Nanobody substitutions against an archaeal LysR family transcriptional regulator

Target sequence: MKLKPKFKLWLEMDGKPIIGEGKADLLMEIYETGSLSAAARNLNISYRHAHEMVSELNERCGMEIIATEVGGASGGGTRLTKKGRKLVESYLAMKDGLENWLESQTI

Starting nanobody (numbered sequentially, not by an antibody scheme): QVQLQESGGGLVQAGGSLRLSCAASGSIHFLNKMGWYRQAPGKQRELLASITPGGITNYADSVKDRFTISRDNAKNTVYLQINSLKPEDTAVYYCNSRIYRPFGGKIDYWGQGTQVTVSS

All structures and binding outcomes here were computed, and none was measured.

1. I56F+Y100F was predicted to come out far behind the parent, here the starting nanobody. In the parent, CDR2 Ile56 lay against target Lys86, Glu89 and Ser90, while CDR3 Tyr100 rested on target Leu92 and Asp96 and hydrogen-bonded to the latter. The variant added bulk at one site and removed a hydroxyl at the other. It had no reliable pose, so neither substitution could be singled out.

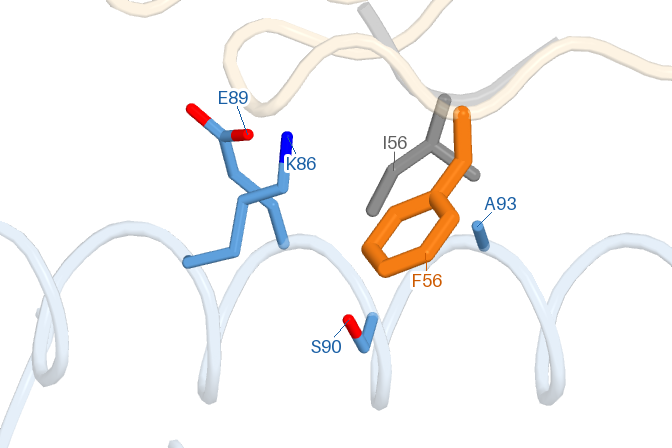
I56F laid onto the parent's pose near target Lys86, Glu89, Ser90 and Ala93, with the old side chain gray, the new one orange and target residues blue. Here and below, any dashes link polar atoms that lie close in one sampled model; only those that persist from model to model count as bonds in the text.

2. T52D+I56Y gave a large predicted regression from the parent. CDR2 Thr52 had hydrogen-bonded to target Glu89, which an aspartate would probably repel. Position 56 again received an aromatic ring, possibly too large for the helix surface that isoleucine covered. Both explanations were inferences, since this variant could not be placed with confidence either.

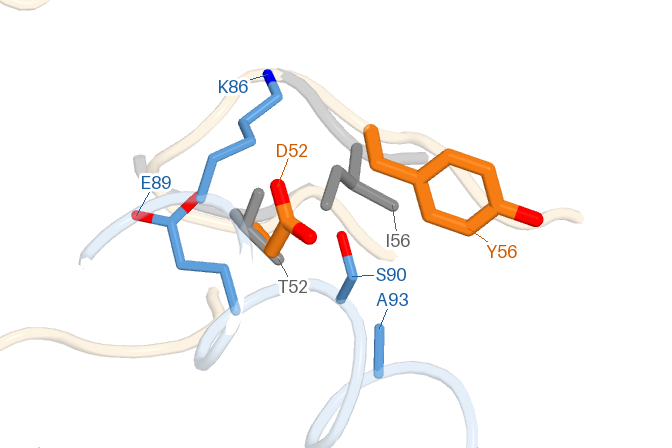
T52D+I56Y laid onto the parent's pose near target Lys86, Glu89, Ser90 and Ala93.

3. L31S+G104L was predicted to bind far more weakly than the parent. CDR1 Leu31 had packed against target Met28, Glu89 and Leu92, and a small polar serine would offer little to that partly hydrophobic patch. CDR3 Gly104 had only grazed target Glu21 and Lys95, but leucine might have restricted the loop's shape. No dependable pose emerged to separate these possibilities.

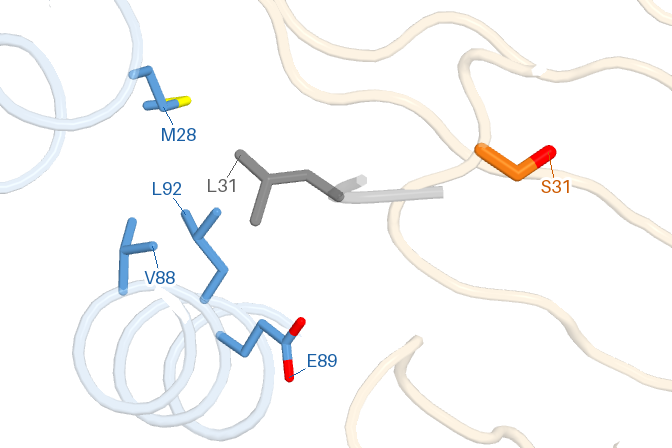
L31S laid onto the parent's pose near target Met28, Val88, Glu89 and Leu92.

4. P53F+F103R was expected to come out ahead of the parent and was carried forward. In CDR3, Arg103 kept phenylalanine's packing on target Leu43 and its backbone hydrogen bond to target Asp25, and added hydrogen bonds to the backbone of target Asn42 and Leu43. Arginine's long stem and polar tip plausibly served both roles. CDR2 Phe53, like proline, hardly reached target Glu89. Binder Phe30 gained packing on that glutamate, while binder Leu31 lost it along with target Leu92. The new bonds suggested a benefit from Arg103, though it was not tried alone.

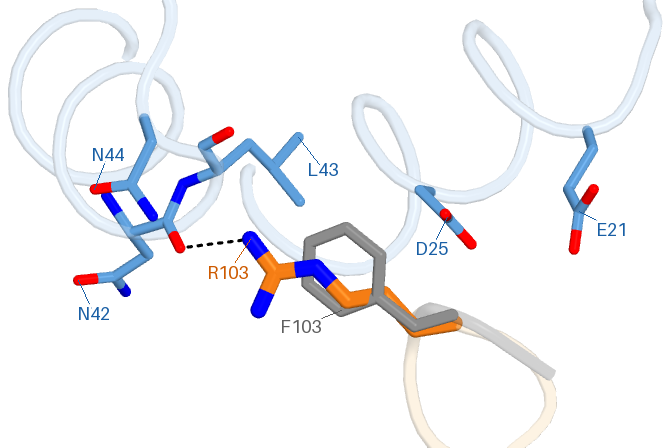
F103R beside target Glu21, Asp25, Asn42, Leu43 and Asn44.

5. G54S+Y100F was a predicted improvement and became the parent. CDR2 Gly54 had made backbone hydrogen bonds to target Lys86 and Glu89. Ser54 kept the one to Glu89 and added a side-chain bond to it. Binder Phe100 still lay on target Leu92 and Asp96, so the tyrosine hydroxyl appeared dispensable, which cast suspicion on I56F in variant 1. Binder Leu31 and Pro102 gained packing on target Tyr31 and Met28, respectively, although some contacts lapsed, including the bond from binder His29 to target Glu32.

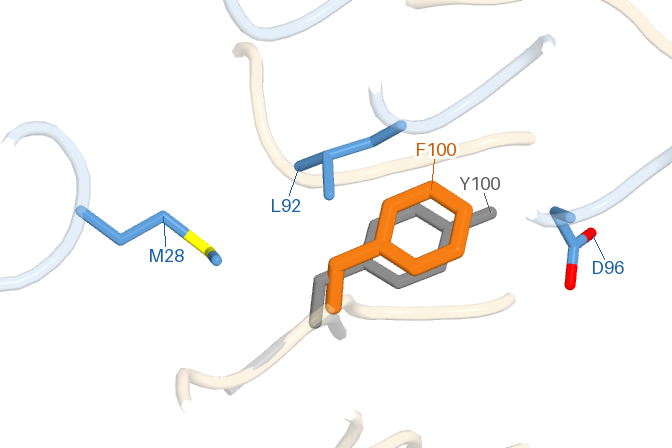
Y100F beside target Met28, Leu92 and Asp96.

6. K33L+R98K was predicted to bind about as well as the parent, which was retained. CDR1 Lys33 and CDR3 Arg98 had both formed salt bridges with target Asp96. Lys98 preserved its bridge, while Leu33 packed on target Ala93 and Asp96 instead. This packing, with additions such as binder Leu47 against target Asn100, may have offset the lost charge pair.

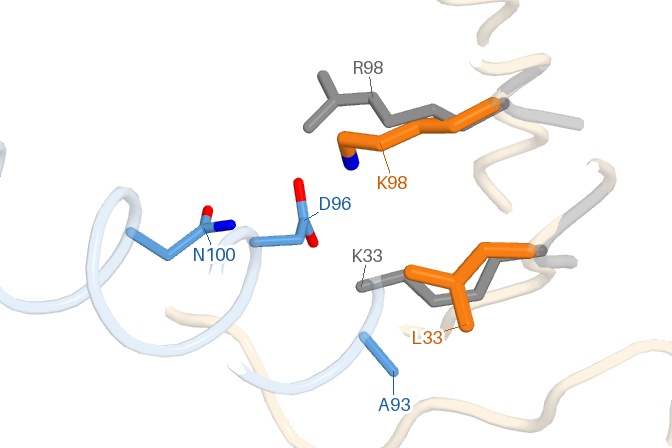
K33L+R98K beside target Ala93, Asp96 and Asn100.

7. F30H+R101D fell far behind the parent in the prediction and was dropped. CDR1 Phe30 had nestled among target Tyr31, Leu80, Arg85 and Val88, whereas histidine only brushed target Tyr31 and Glu89. CDR3 Arg101 had formed a salt bridge with target Glu32, whereas aspartate barely reached target Met28. The pose shifted, and binder Arg103 lost its bond to target Asn42. Reversing a charge beside an acidic helix was a plausible cause, though the two losses were not separated.

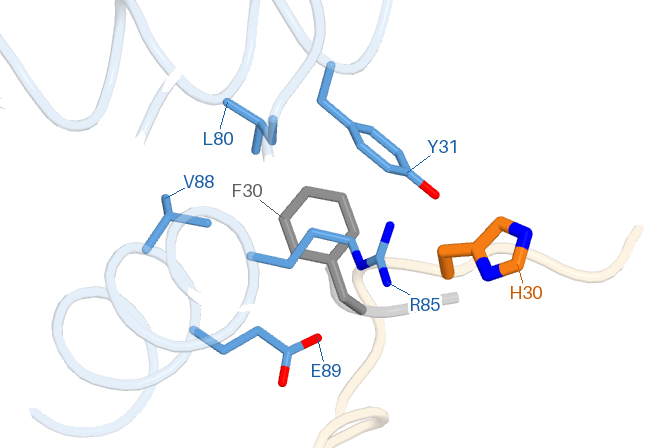
F30H beside target Tyr31, Leu80, Arg85, Val88 and Glu89.

8. K33H+F53K was modelled as a large regression. Binder His33 replaced the salt bridge to target Asp96 with packing on it and hydrogen bonds to it and to target Asn100. Binder Lys53 formed a salt bridge with target Glu89, which phenylalanine had scarcely touched. However, the pose moved: binder Phe30 traded target Leu80 for other neighbors, and binder Leu31 left target Met28 and Tyr31. The displacement of CDR1 may have outweighed the new polar contacts, and the parent stayed.

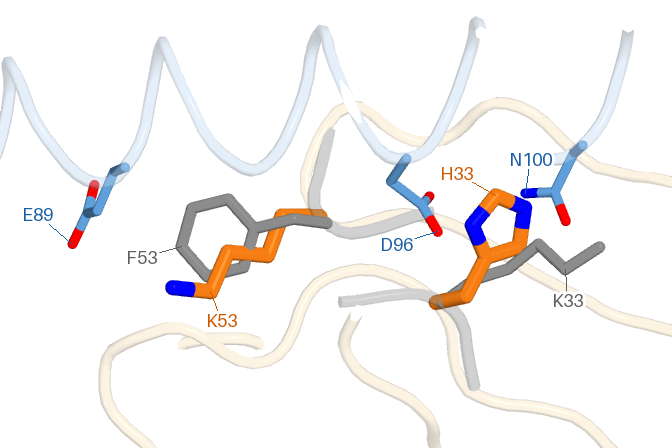
K33H+F53K near target Glu89, Asp96 and Asn100, with the parent laid onto the new pose.

9. F30A+L31I was predicted to bind more strongly than the parent and replaced it. Binder Ala30 gave up the ring's packing and only skimmed the target. Binder Ile31 covered target Tyr31, Arg85 and Val88, where leucine had contacted target Met28 and Tyr31, so it took over much of the patch Phe30 had occupied. In CDR2, Thr52 bonded to target Glu89, Phe53 packed on target Arg85, and Ile56 on target Lys86. Removing the ring may have let both loops settle, despite CDR3 losing contacts with target Met28 and Asn42.

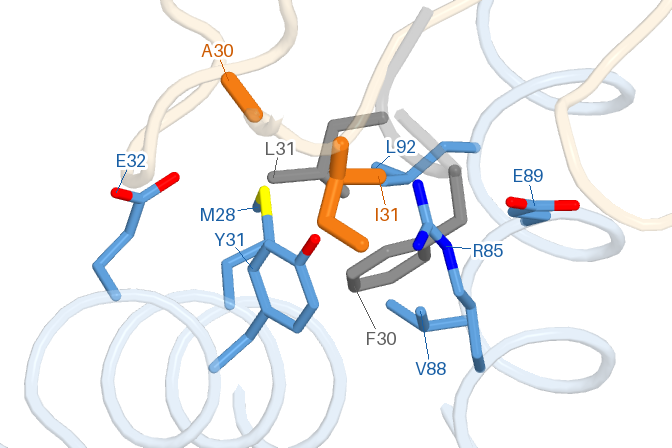
F30A+L31I beside target Met28, Tyr31, Glu32, Arg85, Val88, Glu89 and Leu92.

10. I31Y+P102T was expected to come out far behind the new parent. Binder Tyr31 still packed on target Tyr31 and Val88 but exchanged target Arg85 for Met28. In CDR3, Pro102 had rested on target Asp25 and Glu29, while threonine sat on target Asp25 and Met28. Binder Arg101 lost its salt bridge to target Glu32, and binder Ile56 left target Lys86. An oversized ring, a loop loosened by losing proline, or both could have been responsible.

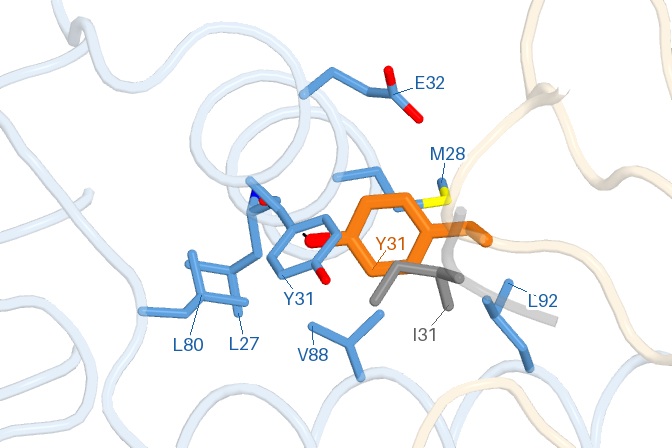
I31Y beside target Leu27, Met28, Tyr31, Glu32, Leu80, Val88 and Leu92.

11. H29W+R98H also produced a large predicted regression. CDR1 His29 had made only glancing contact with target Tyr31, and Trp29 made backbone hydrogen bonds to target Tyr31 and Arg85. Binder His98, shorter than arginine and mostly neutral, kept a hydrogen bond and packing with target Asp96 but no salt bridge. Binder Arg103 gave up its bonds to target Asp25 and Leu43 and paired with target Glu29. Since lysine had been tolerated at binder position 98, the missing charge was a reasonable suspect.

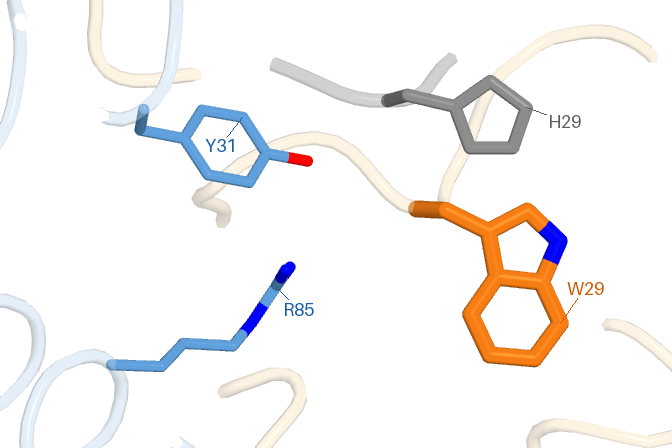
H29W beside target Tyr31 and Arg85.

12. F53H+P102K was predicted to bind more weakly than the parent. Binder His53 packed on target Arg85 as phenylalanine had. Binder Lys102 left target Asp25 and lay along target Met28, Glu29 and Glu32, with a salt bridge to Glu29 and a backbone bond to Glu32. Binder Arg103 again lost its bonds to target Asp25 and Leu43. The complementary charge, even with added CDR1 contacts, apparently did not make up for disturbing the neighboring residue.

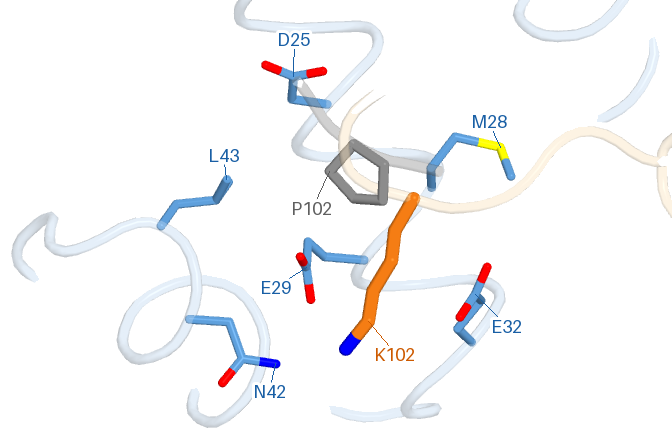
P102K beside target Asp25, Met28, Glu29, Glu32, Asn42 and Leu43.

13. A30P+P102Q came out behind the parent in the prediction. Binder Pro30 made a backbone hydrogen bond to target Arg85, which alanine had only brushed. Binder Gln102 packed on target Glu29 and Glu32 but not Asp25, and binder Arg103 traded the same two bonds for a salt bridge with target Glu29. The recurring pattern suggested that proline's rigid ring helped shape CDR3, although position 102 was never changed alone.

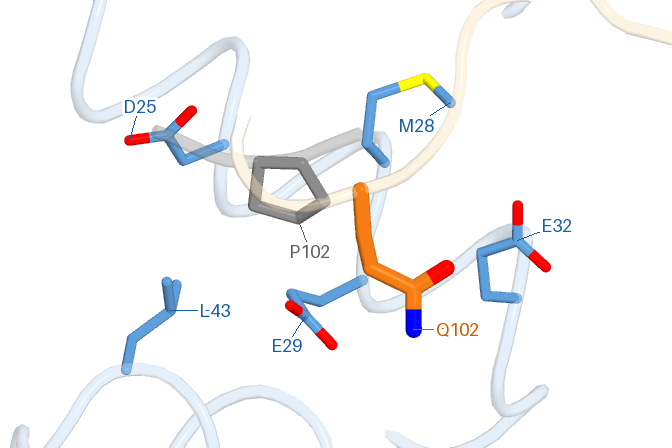
P102Q beside target Asp25, Met28, Glu29, Glu32 and Leu43.

14. S54F+G104D was a predicted regression from the parent. Binder Phe54 spread over target Lys82, Arg85, Lys86 and Glu89, keeping the backbone bond to Glu89 but not serine's side-chain bond. Binder Asp104 gained a salt bridge with target Lys95, yet sat close to target Glu21 and Glu99, which probably repelled it. Binder Ile31 and Ile56 also lost packing on target Arg85 and Lys86, respectively.

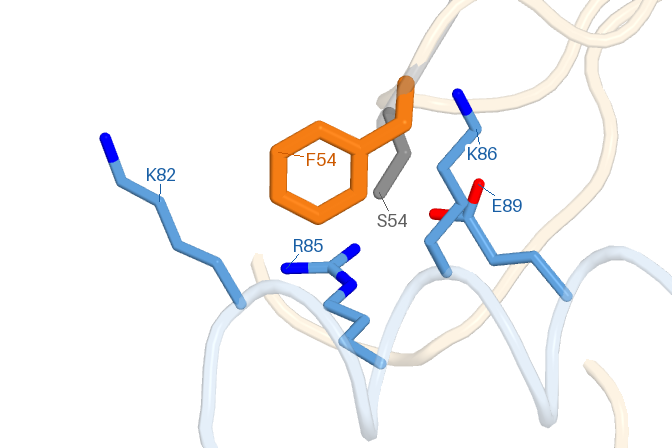
S54F beside target Lys82, Arg85, Lys86 and Glu89.

15. F53E+S54H was equivalent to the parent in predicted binding and was not adopted. Binder Glu53 lost the packing on target Arg85 and put a like charge near target Glu89. Binder His54 covered the same residues as Phe54 had, while retaining both of serine's hydrogen bonds to that glutamate. A favorable histidine and an unfavorable glutamate may have cancelled out.

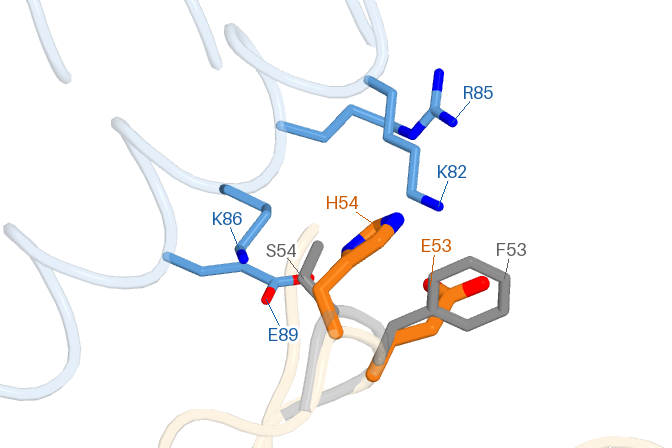
F53E+S54H beside target Lys82, Arg85, Lys86 and Glu89.

16. K33R+K106R was expected to come out level with the parent, which was kept. Binder Arg33 preserved the salt bridge to target Asp96. CDR3 Lys106 had bridged target Asp96 and Glu99, whereas arginine bridged target Glu99 and Glu103. Either basic side chain seemed to suit this acidic stretch.

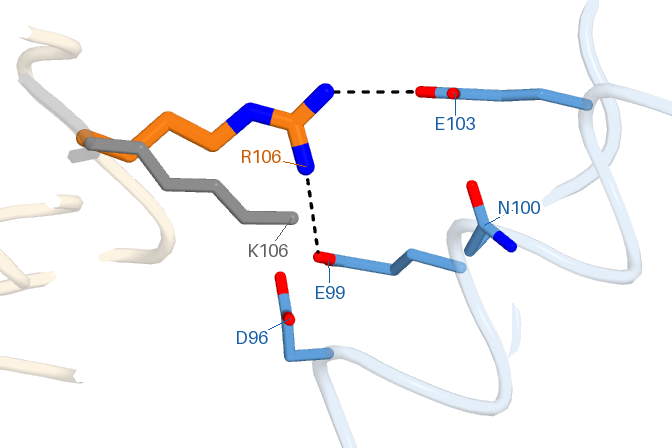
K106R beside target Asp96, Glu99, Asn100 and Glu103.

The best design overall was variant 9, carrying F30A+L31I+P53F+G54S+Y100F+F103R. It was predicted to bind far better than the starting nanobody, with a confidently modelled interface.

Final sequence: QVQLQESGGGLVQAGGSLRLSCAASGSIHAINKMGWYRQAPGKQRELLASITFSGITNYADSVKDRFTISRDNAKNTVYLQINSLKPEDTAVYYCNSRIFRPRGGKIDYWGQGTQVTVSS

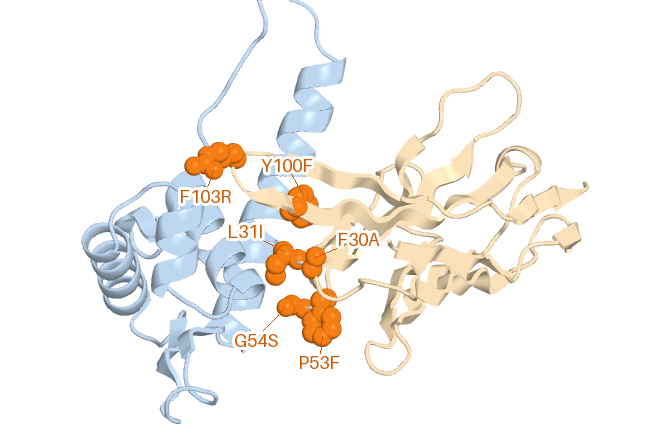
The whole final complex, with the target pale blue, the binder pale orange and side chains that differ from the start as orange spheres.

On this largely helical, acidic site, the predictions favored basic side chains around compact hydrophobic contacts. Binder Lys33, Arg98 and Lys106 converged on target Asp96, with Lys106 also reaching target Glu99. Swaps between lysine and arginine were tolerated, as was leucine at 33 alongside R98K. Binder Phe100 covered target Leu92 without needing a hydroxyl, Arg101 paired with target Glu32, and Pro102 appeared to position Arg103 for bonding to target Asp25 and the Leu43 backbone.

In CDR1, the predictions favored a small residue at 30 together with an aliphatic one at 31, seated on target Tyr31, Arg85 and Val88. In CDR2, they favored hydrogen-bond donors at 52 and 54 for target Glu89, with Phe53 on target Arg85 and Ile56 along target Lys86, Glu89 and Ser90.

The predictions disfavored variants with aspartate at binder positions 52, 101 or 104, aromatics at 56, serine or tyrosine at 31, histidine at 33 or 98, or a replacement for Pro102. Because substitutions came in pairs, each of these preferences remained an inference. Across the variants, new contacts often failed to help when established ones were displaced.